Scientist: Our target is a DUF4325 domain-containing protein from Alcaligenaceae, and the binder is a nanobody.

The target sequence is: MFVHVLNYVQHCQTNADGDKIFNVIAPALLRGETVTVSFKGVISLPSSFVNSAFIPLLNDLSFEQIKKQLRFQDTNSQMNSMIKSRFDFEINRGFEAVH

The starting nanobody is: QVQLVESGGGSVQAGGSLRLSCAASGNIDIVSALGWFRQAPGKEREGVAALLRRRGKTYYADSVKGRFTVSLDNAKNTVYLQMNSLKPEDTALYYCAALRRNSKLRGLLSDGYDYWGQGTQVTVSA

Predicted structure:
Amino acid sequence: MFVHVLNYVQHCQTNADGDKIFNVIAPALLRGETVTVSFKGVISLPSSFVNSAFIPLLNDLSFEQIKKQLRFQDTNSQMNSMIKSRFDFEINRGFEAVH
Amino acid sequence: QVQLVESGGGSVQAGGSLRLSCAASGNIDIVSALGWFRQAPGKEREGVAALLRRRGKTYYADSVKGRFTVSLDNAKNTVYLQMNSLKPEDTALYYCAALRRNSKLRGLLSDGYDYWGQGTQVTVSA
Repeated sequence: MFVHVLNYVQHCQTNADGDKIFNVIAPALLRGETVTVSFKGVISLPSSFVNSAFIPLLNDLSFEQIKKQLRFQDTNSQMNSMIKSRFDFEINRGFEAVH
Repeated sequence: QVQLVESGGGSVQAGGSLRLSCAASGNIDIVSALGWFRQAPGKEREGVAALLRRRGKTYYADSVKGRFTVSLDNAKNTVYLQMNSLKPEDTALYYCAALRRNSKLRGLLSDGYDYWGQGTQVTVSA
């Protein structure tokens, strides 16, 4: 499955923007499918967007499964850093204590 | 919409056991976690036990660890709370609650679940 974020949201700024992306990607990820998310045309990602779009996947999937199935395209270093730091924070709080 | 119906409450003497049940119905595909909460008179509602549906991971309040066990029967969409070695301090109204899949709640024993049952009374006499 391929998702270009700007086909679903006007900006990647708010929790509400993130909720829309989560609702698009989560069903496929829960079925075991790979999803690639493109940020073409997006300049940066605040934590509010990442916290709603991707972090709630940990409610249903392990981080190992998320790394295997969820892929990103057309990112910059700020985006990669924001996504990584948000997942690292949640994992260190014990959501992934088993692995 | 998700509906939750608790059962199995009652009166028991200290040291006894009870098993609570919570039947979930409606659009249960949107539920990621199920939890048990309790509220004693004059006290705040507190988390007791929780279970992640898909991951199977369980969480317990320190006050009930080793005595209570939460479990899920996926075929019946029913979550259970096995309560052993009951104490008078366990006397409360016990609620079943459900957390939706996109929830940003990061403490599974925190009061912030989306759907709630009406509760079942547990009374433990000395």

Where on the target does it sit?

Colleague: On a surface of helices and loops. Numbering each chain sequentially, without an antibody scheme, the target offers hydrophobic F22, L30 and F95, polar N59, and acidic D19, D60, E90 and E96. The nanobody meets them with its arginine-rich CDR2 and CDR3 loops. All structures and binding effects here are computed, and it would take experiments to confirm them.

Scientist: What happens with R54L/R55Y in CDR2?

Colleague: That pair is expected to reduce affinity greatly. Binder R54 hydrogen-bonds to the backbone of target L30 and D60, while binder R55 bonds to the backbone of target L58 and forms a salt bridge with E96. The candidate has no reliable placement. Losing both charges and much of the hydrogen-bonding capacity is a plausible cause, though the two edits cannot be separated.

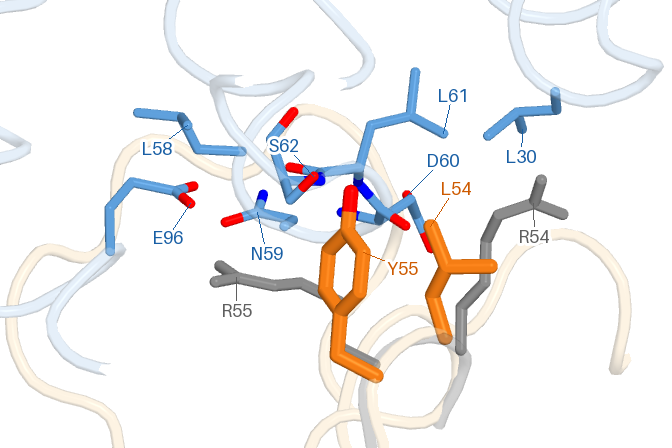
R54L/R55Y laid onto the earlier pose, with old side chains gray, new ones orange, and target L30, L58, N59, D60, L61, S62 and E96 blue. In every panel, a dashed line is a polar contact in that particular model; a bond that most other predictions lack is treated as absent in the text.

Scientist: And R54L/R101N, which also reaches into CDR3?

Colleague: A large reduction in affinity is expected here too. Binder R101 lies against target F22 and L30 and forms a salt bridge with D60. Asparagine is short and neutral, so it probably cannot do both jobs. However, the candidate's position is uncertain, and R54L may share the blame.

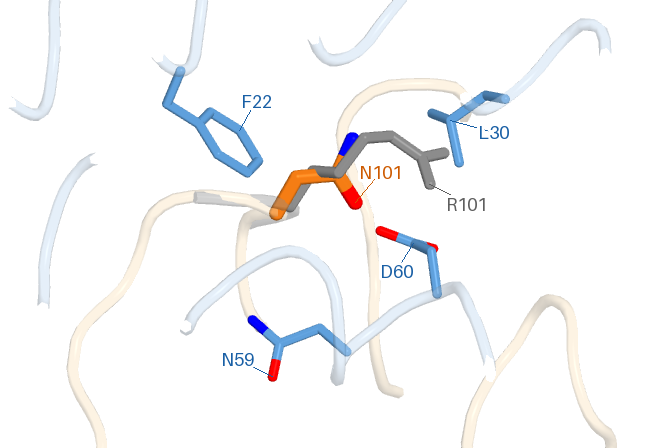
R101N laid onto the earlier pose, with target F22, L30, N59 and D60.

Scientist: What about N102I alone, in CDR3?

Colleague: It is expected to reduce affinity sharply. Binder N102 rests against target F22, and a hydrophobic side chain might seem a natural partner for that ring. Yet with isoleucine no dependable binding arrangement emerges. Perhaps this spot needs a compact side chain with a polar group.

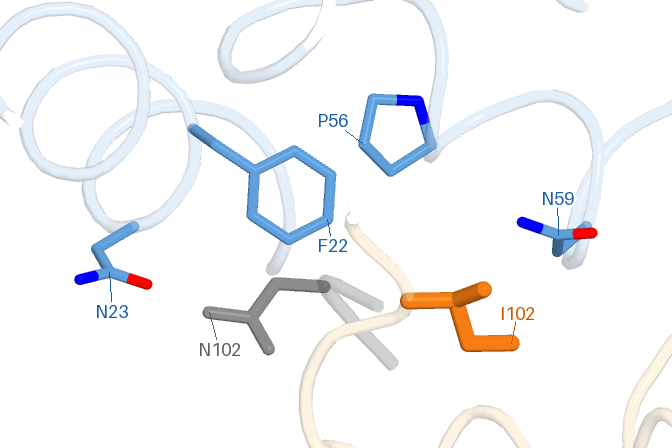
N102I with target F22, N23, P56 and N59.

Scientist: Further along CDR3, how does R106V fare?

Colleague: That edit is expected to reduce affinity. Binder R106 hydrogen-bonds to target N59 and lies along E90 and F95. Valine has neither the reach nor a side-chain donor, which may explain the loss, although its own contacts cannot be assigned reliably.

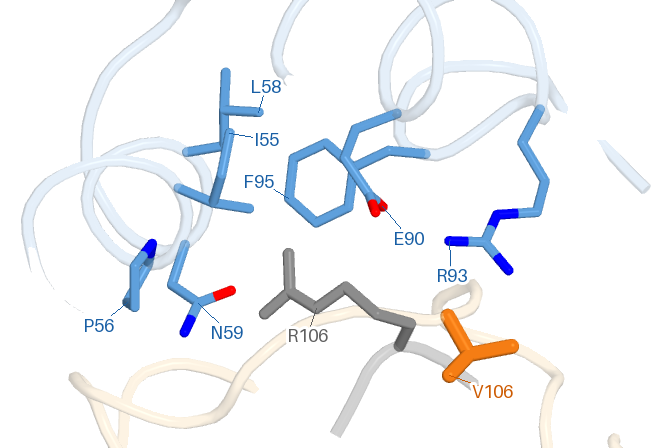
R106V with target I55, P56, L58, N59, E90, R93 and F95.

Scientist: What does L52R/S103E do?

Colleague: It is expected to reduce affinity by a wide margin. Binder L52, in CDR2, only grazes target N59, and binder S103, in CDR3, hydrogen-bonds to that residue through its backbone. The candidate cannot be placed with confidence. Arginine might crowd the interface, or glutamate might be repelled by the acidic surface.

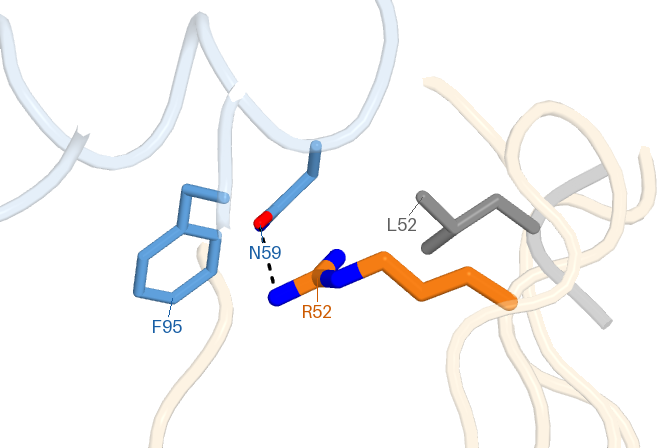
L52R with target N59 and F95.

Scientist: And R106Y?

Colleague: Tyrosine is expected to reduce affinity, so the starting nanobody remains the best design so far. It is large and can hydrogen-bond, but there is no trustworthy pose to show it replacing arginine's contacts with target N59, E90 and F95. Together with valine, this suggests that charge or flexible reach matters here.

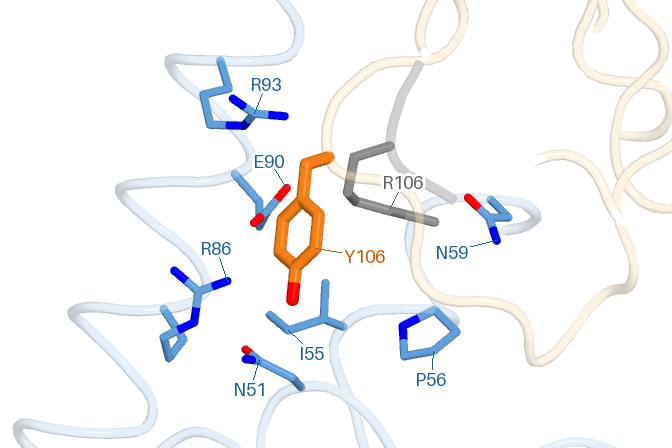
R106Y with target N51, I55, P56, N59, R86, E90 and R93.

Scientist: How about S103R?

Colleague: This edit is expected to enhance affinity, and it is carried forward. The backbone hydrogen bond to target N59 persists while the nanobody shifts. Binder R55 gains contact with target L61 and S62 but loses its salt bridge to E96. Binder K104 now meets target I55, giving up S52 and its salt bridge to D19. The new arginine shows no side-chain partner, so the benefit may come indirectly from the repositioning.

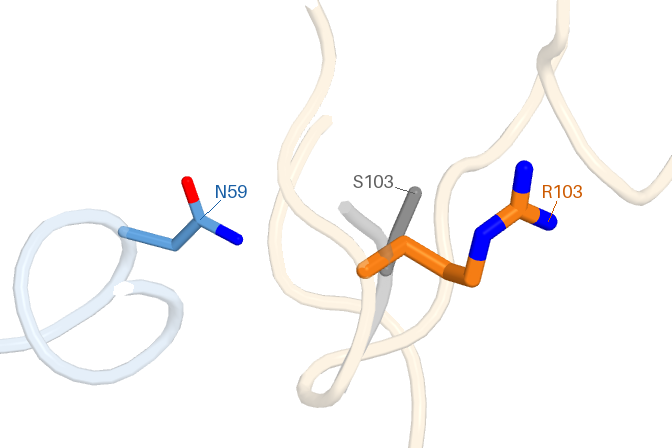
S103R with target N59.

Scientist: On that background, what comes of L52Y/N102S?

Colleague: The pair is expected to reduce affinity greatly. Binder Y52 sits against target N59, which leucine only brushed, and binder S102 keeps the contact with target F22. Elsewhere, binder R55 loses target S62. These modest changes do not explain so large a drop, and neither edit can be singled out.

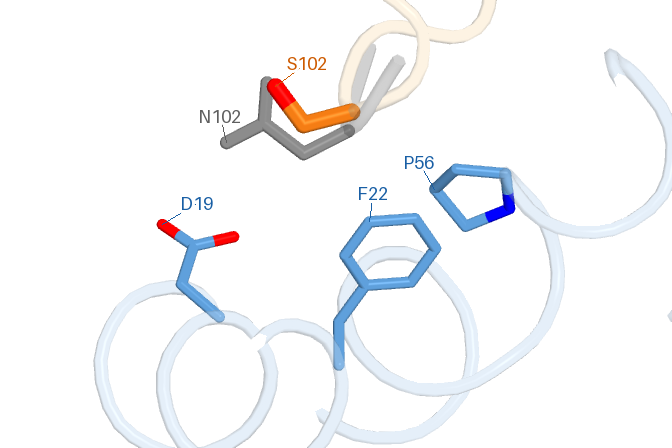
N102S with target D19, F22 and P56.

Scientist: What about N102L?

Colleague: Expect a steep reduction in affinity. Leucine leaves target F22 and only skims P56 and N59 as the nanobody shifts. Binder R103 gains a salt bridge to target D19, and binder L105 meets target F95. But binder R54 loses its hydrogen bond to the target's D60 backbone, and binder R101 no longer lies snugly against target L30 and D60. As with isoleucine, a larger nonpolar side chain here seems to unsettle the interface.

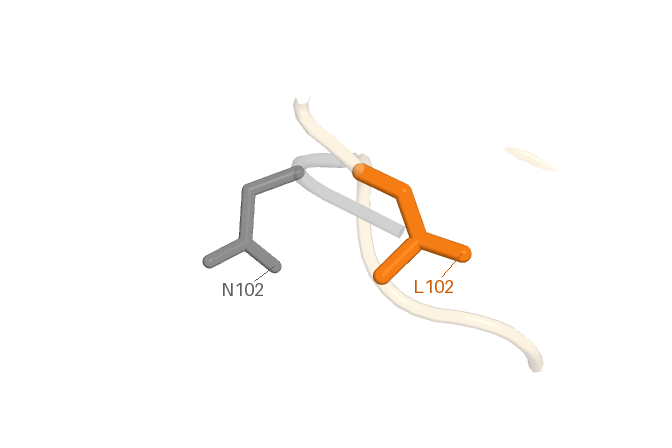
N102L, with the old binder laid onto the new pose and no target residue near enough to draw.

Scientist: What is the effect of G107N in CDR3?

Colleague: Affinity is expected to stay about the same, so the edit is not adopted. Binder G107 has only a glancing contact with target R93, and asparagine finds no steady partner. Binder R55 adds contact with target N59, apparently to little effect.

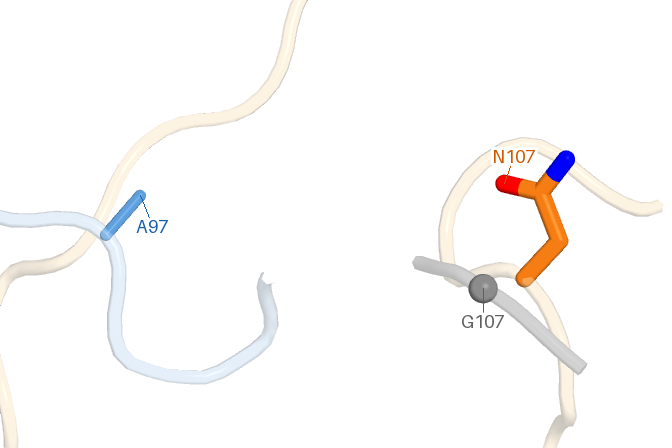
G107N with target A97.

Scientist: And R101K?

Colleague: It is expected to reduce affinity substantially. In the best design so far, binder R101 rests against target L30 and D60 and forms a salt bridge with the latter. Lysine keeps the charge, yet the candidate has no reliable placement. That points to a need for arginine's longer reach or its flat guanidinium group, which can donate several hydrogen bonds.

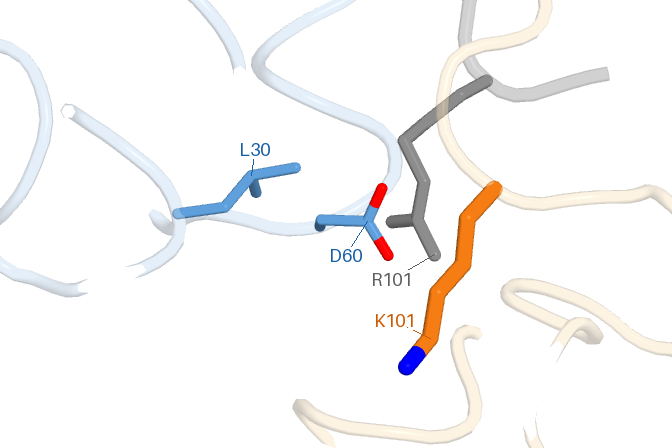
R101K with target L30 and D60.

Scientist: How does L99M fare, near the start of CDR3?

Colleague: Methionine is expected to reduce affinity. Like leucine, it hardly reaches target N59. Binder L105 gains target L58, but binder K104 loses target I55 and P56, and binder R106 loses a backbone hydrogen bond to target R93. Binder L99 may therefore help to hold the loop in shape.

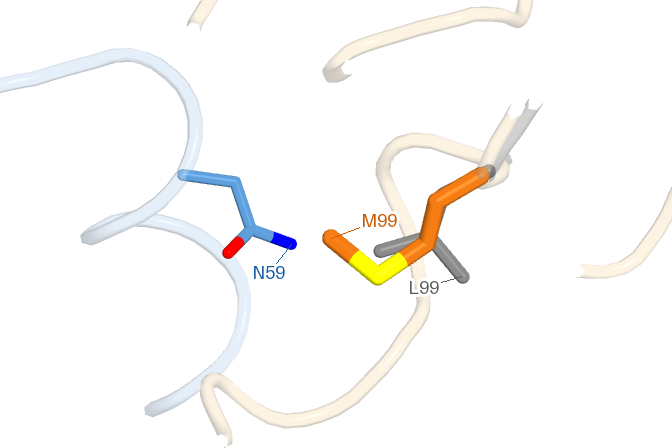
L99M with target N59.

Scientist: What happens with N102T/K104F?

Colleague: Together they are expected to enhance affinity, and both join S103R in the best design so far. Binder T102, compact and polar, keeps the contact with target F22. Where lysine met target I55 and P56, binder F104 also covers L58, E90 and F95, and binder R55 gains target N59. An aromatic ring filling a largely hydrophobic patch is an appealing explanation, but neither edit is tested alone.

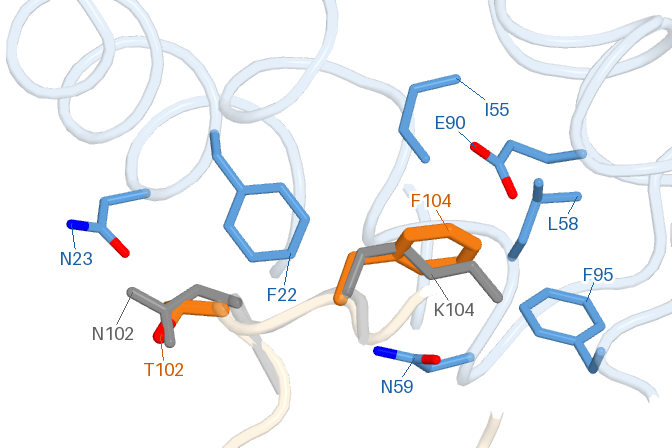
N102T/K104F with target F22, N23, I55, L58, N59, E90 and F95.

Scientist: What about S32T/L108S, in CDR1 and CDR3?

Colleague: That combination is expected to reduce affinity. Binder T32 keeps serine's contact with target N59 and adds a hydrogen bond to D60, while binder position 108 has no steady target partner before or after. The contacts do not account for the loss, which shows that an added hydrogen bond guarantees little.

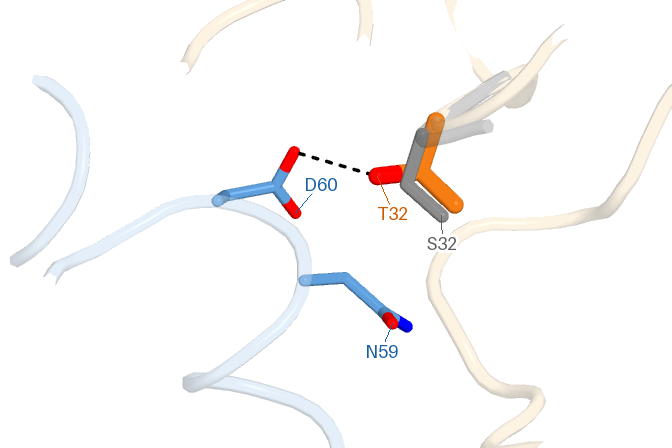
S32T with target N59 and D60.

Scientist: And S32R by itself?

Colleague: A large reduction in affinity is expected. The small binder serine fits against target N59, and with arginine the complex cannot be modelled confidently. There may simply be too little room, however attractive the nearby target D60 looks for a positive charge.

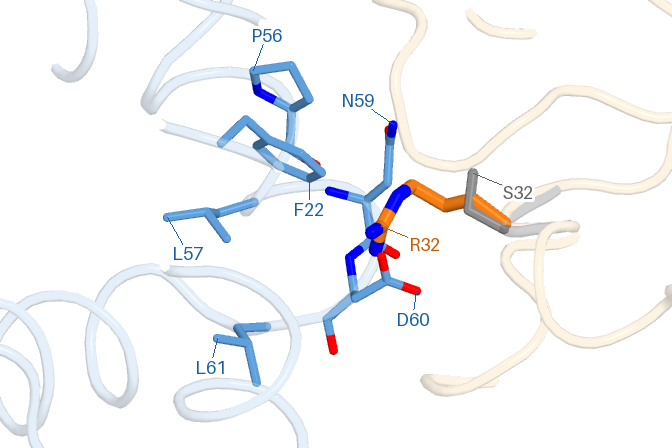
S32R laid onto the earlier pose, with target F22, P56, L57, N59, D60 and L61.

Scientist: Back in CDR2, what does L52W do?

Colleague: It is expected to reduce affinity severely. Binder L52 makes only light contact with target L58 and N59, and the tryptophan candidate has no dependable pose. The candidates carrying arginine or tyrosine here also fare badly, so space may be limited, though only tryptophan is tested alone.

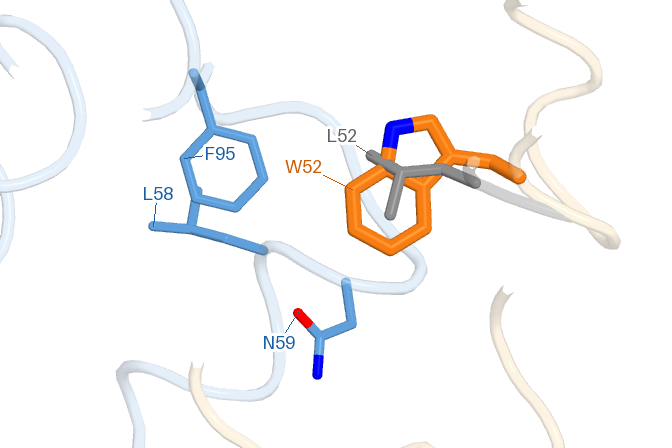
L52W with target L58, N59 and F95.

Scientist: What about G107N with N102T/K104F present?

Colleague: On this background it is expected to enhance affinity, and it is kept. Binder G107 just brushes target V98, and asparagine again has no steady partner. Its neighbour R106 gains contact with target G94 and exchanges a nearby like charge, target R93, for another, R86. Replacing flexible glycine may favor a loop shape that helps only alongside N102T/K104F, which would fit the earlier neutral result.

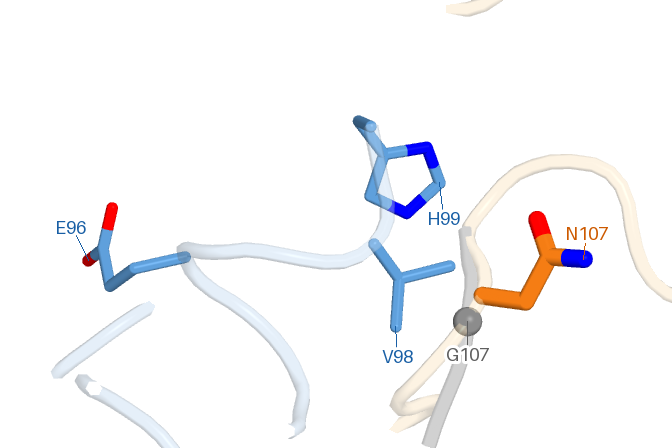
G107N with target E96, V98 and H99.

Scientist: Which design is best overall?

Colleague: The one carrying N102T/S103R/K104F/G107N. These edits together are expected to enhance affinity greatly over the start, and the interface is predicted with confidence.

Its sequence is: QVQLVESGGGSVQAGGSLRLSCAASGNIDIVSALGWFRQAPGKEREGVAALLRRRGKTYYADSVKGRFTVSLDNAKNTVYLQMNSLKPEDTALYYCAALRRTRFLRNLLSDGYDYWGQGTQVTVSA

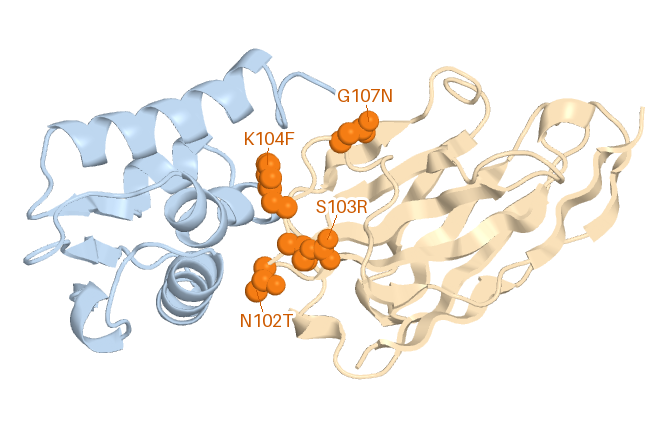
The whole final complex, with the target pale blue, the binder pale orange and side chains that differ from the start as orange spheres.

Scientist: So what does this target want from a binder?

Colleague: The predictions favor arginines around target L30, N59 and D60. Binder R54 and R55 hydrogen-bond to the target backbone, binder R101 forms a salt bridge with target D60, and binder R55 and K57 pair with target E96. They also favor arginine at binder position 103, whose backbone bonds to target N59, and at 106, which ends up paired with target E90.

For the hydrophobic surfaces, the favored combination is a compact polar threonine at binder position 102, against target F22, with phenylalanine at 104, over target I55, P56, L58 and F95. In that setting, asparagine at binder position 107 appears to help indirectly.

On the binder, the predictions argue against replacing the interface arginines, even with lysine at 101, and against isoleucine or leucine at 102. They also disfavor extra bulk at 32 or 52 and methionine at 99, so even positions with little direct contact deserve care.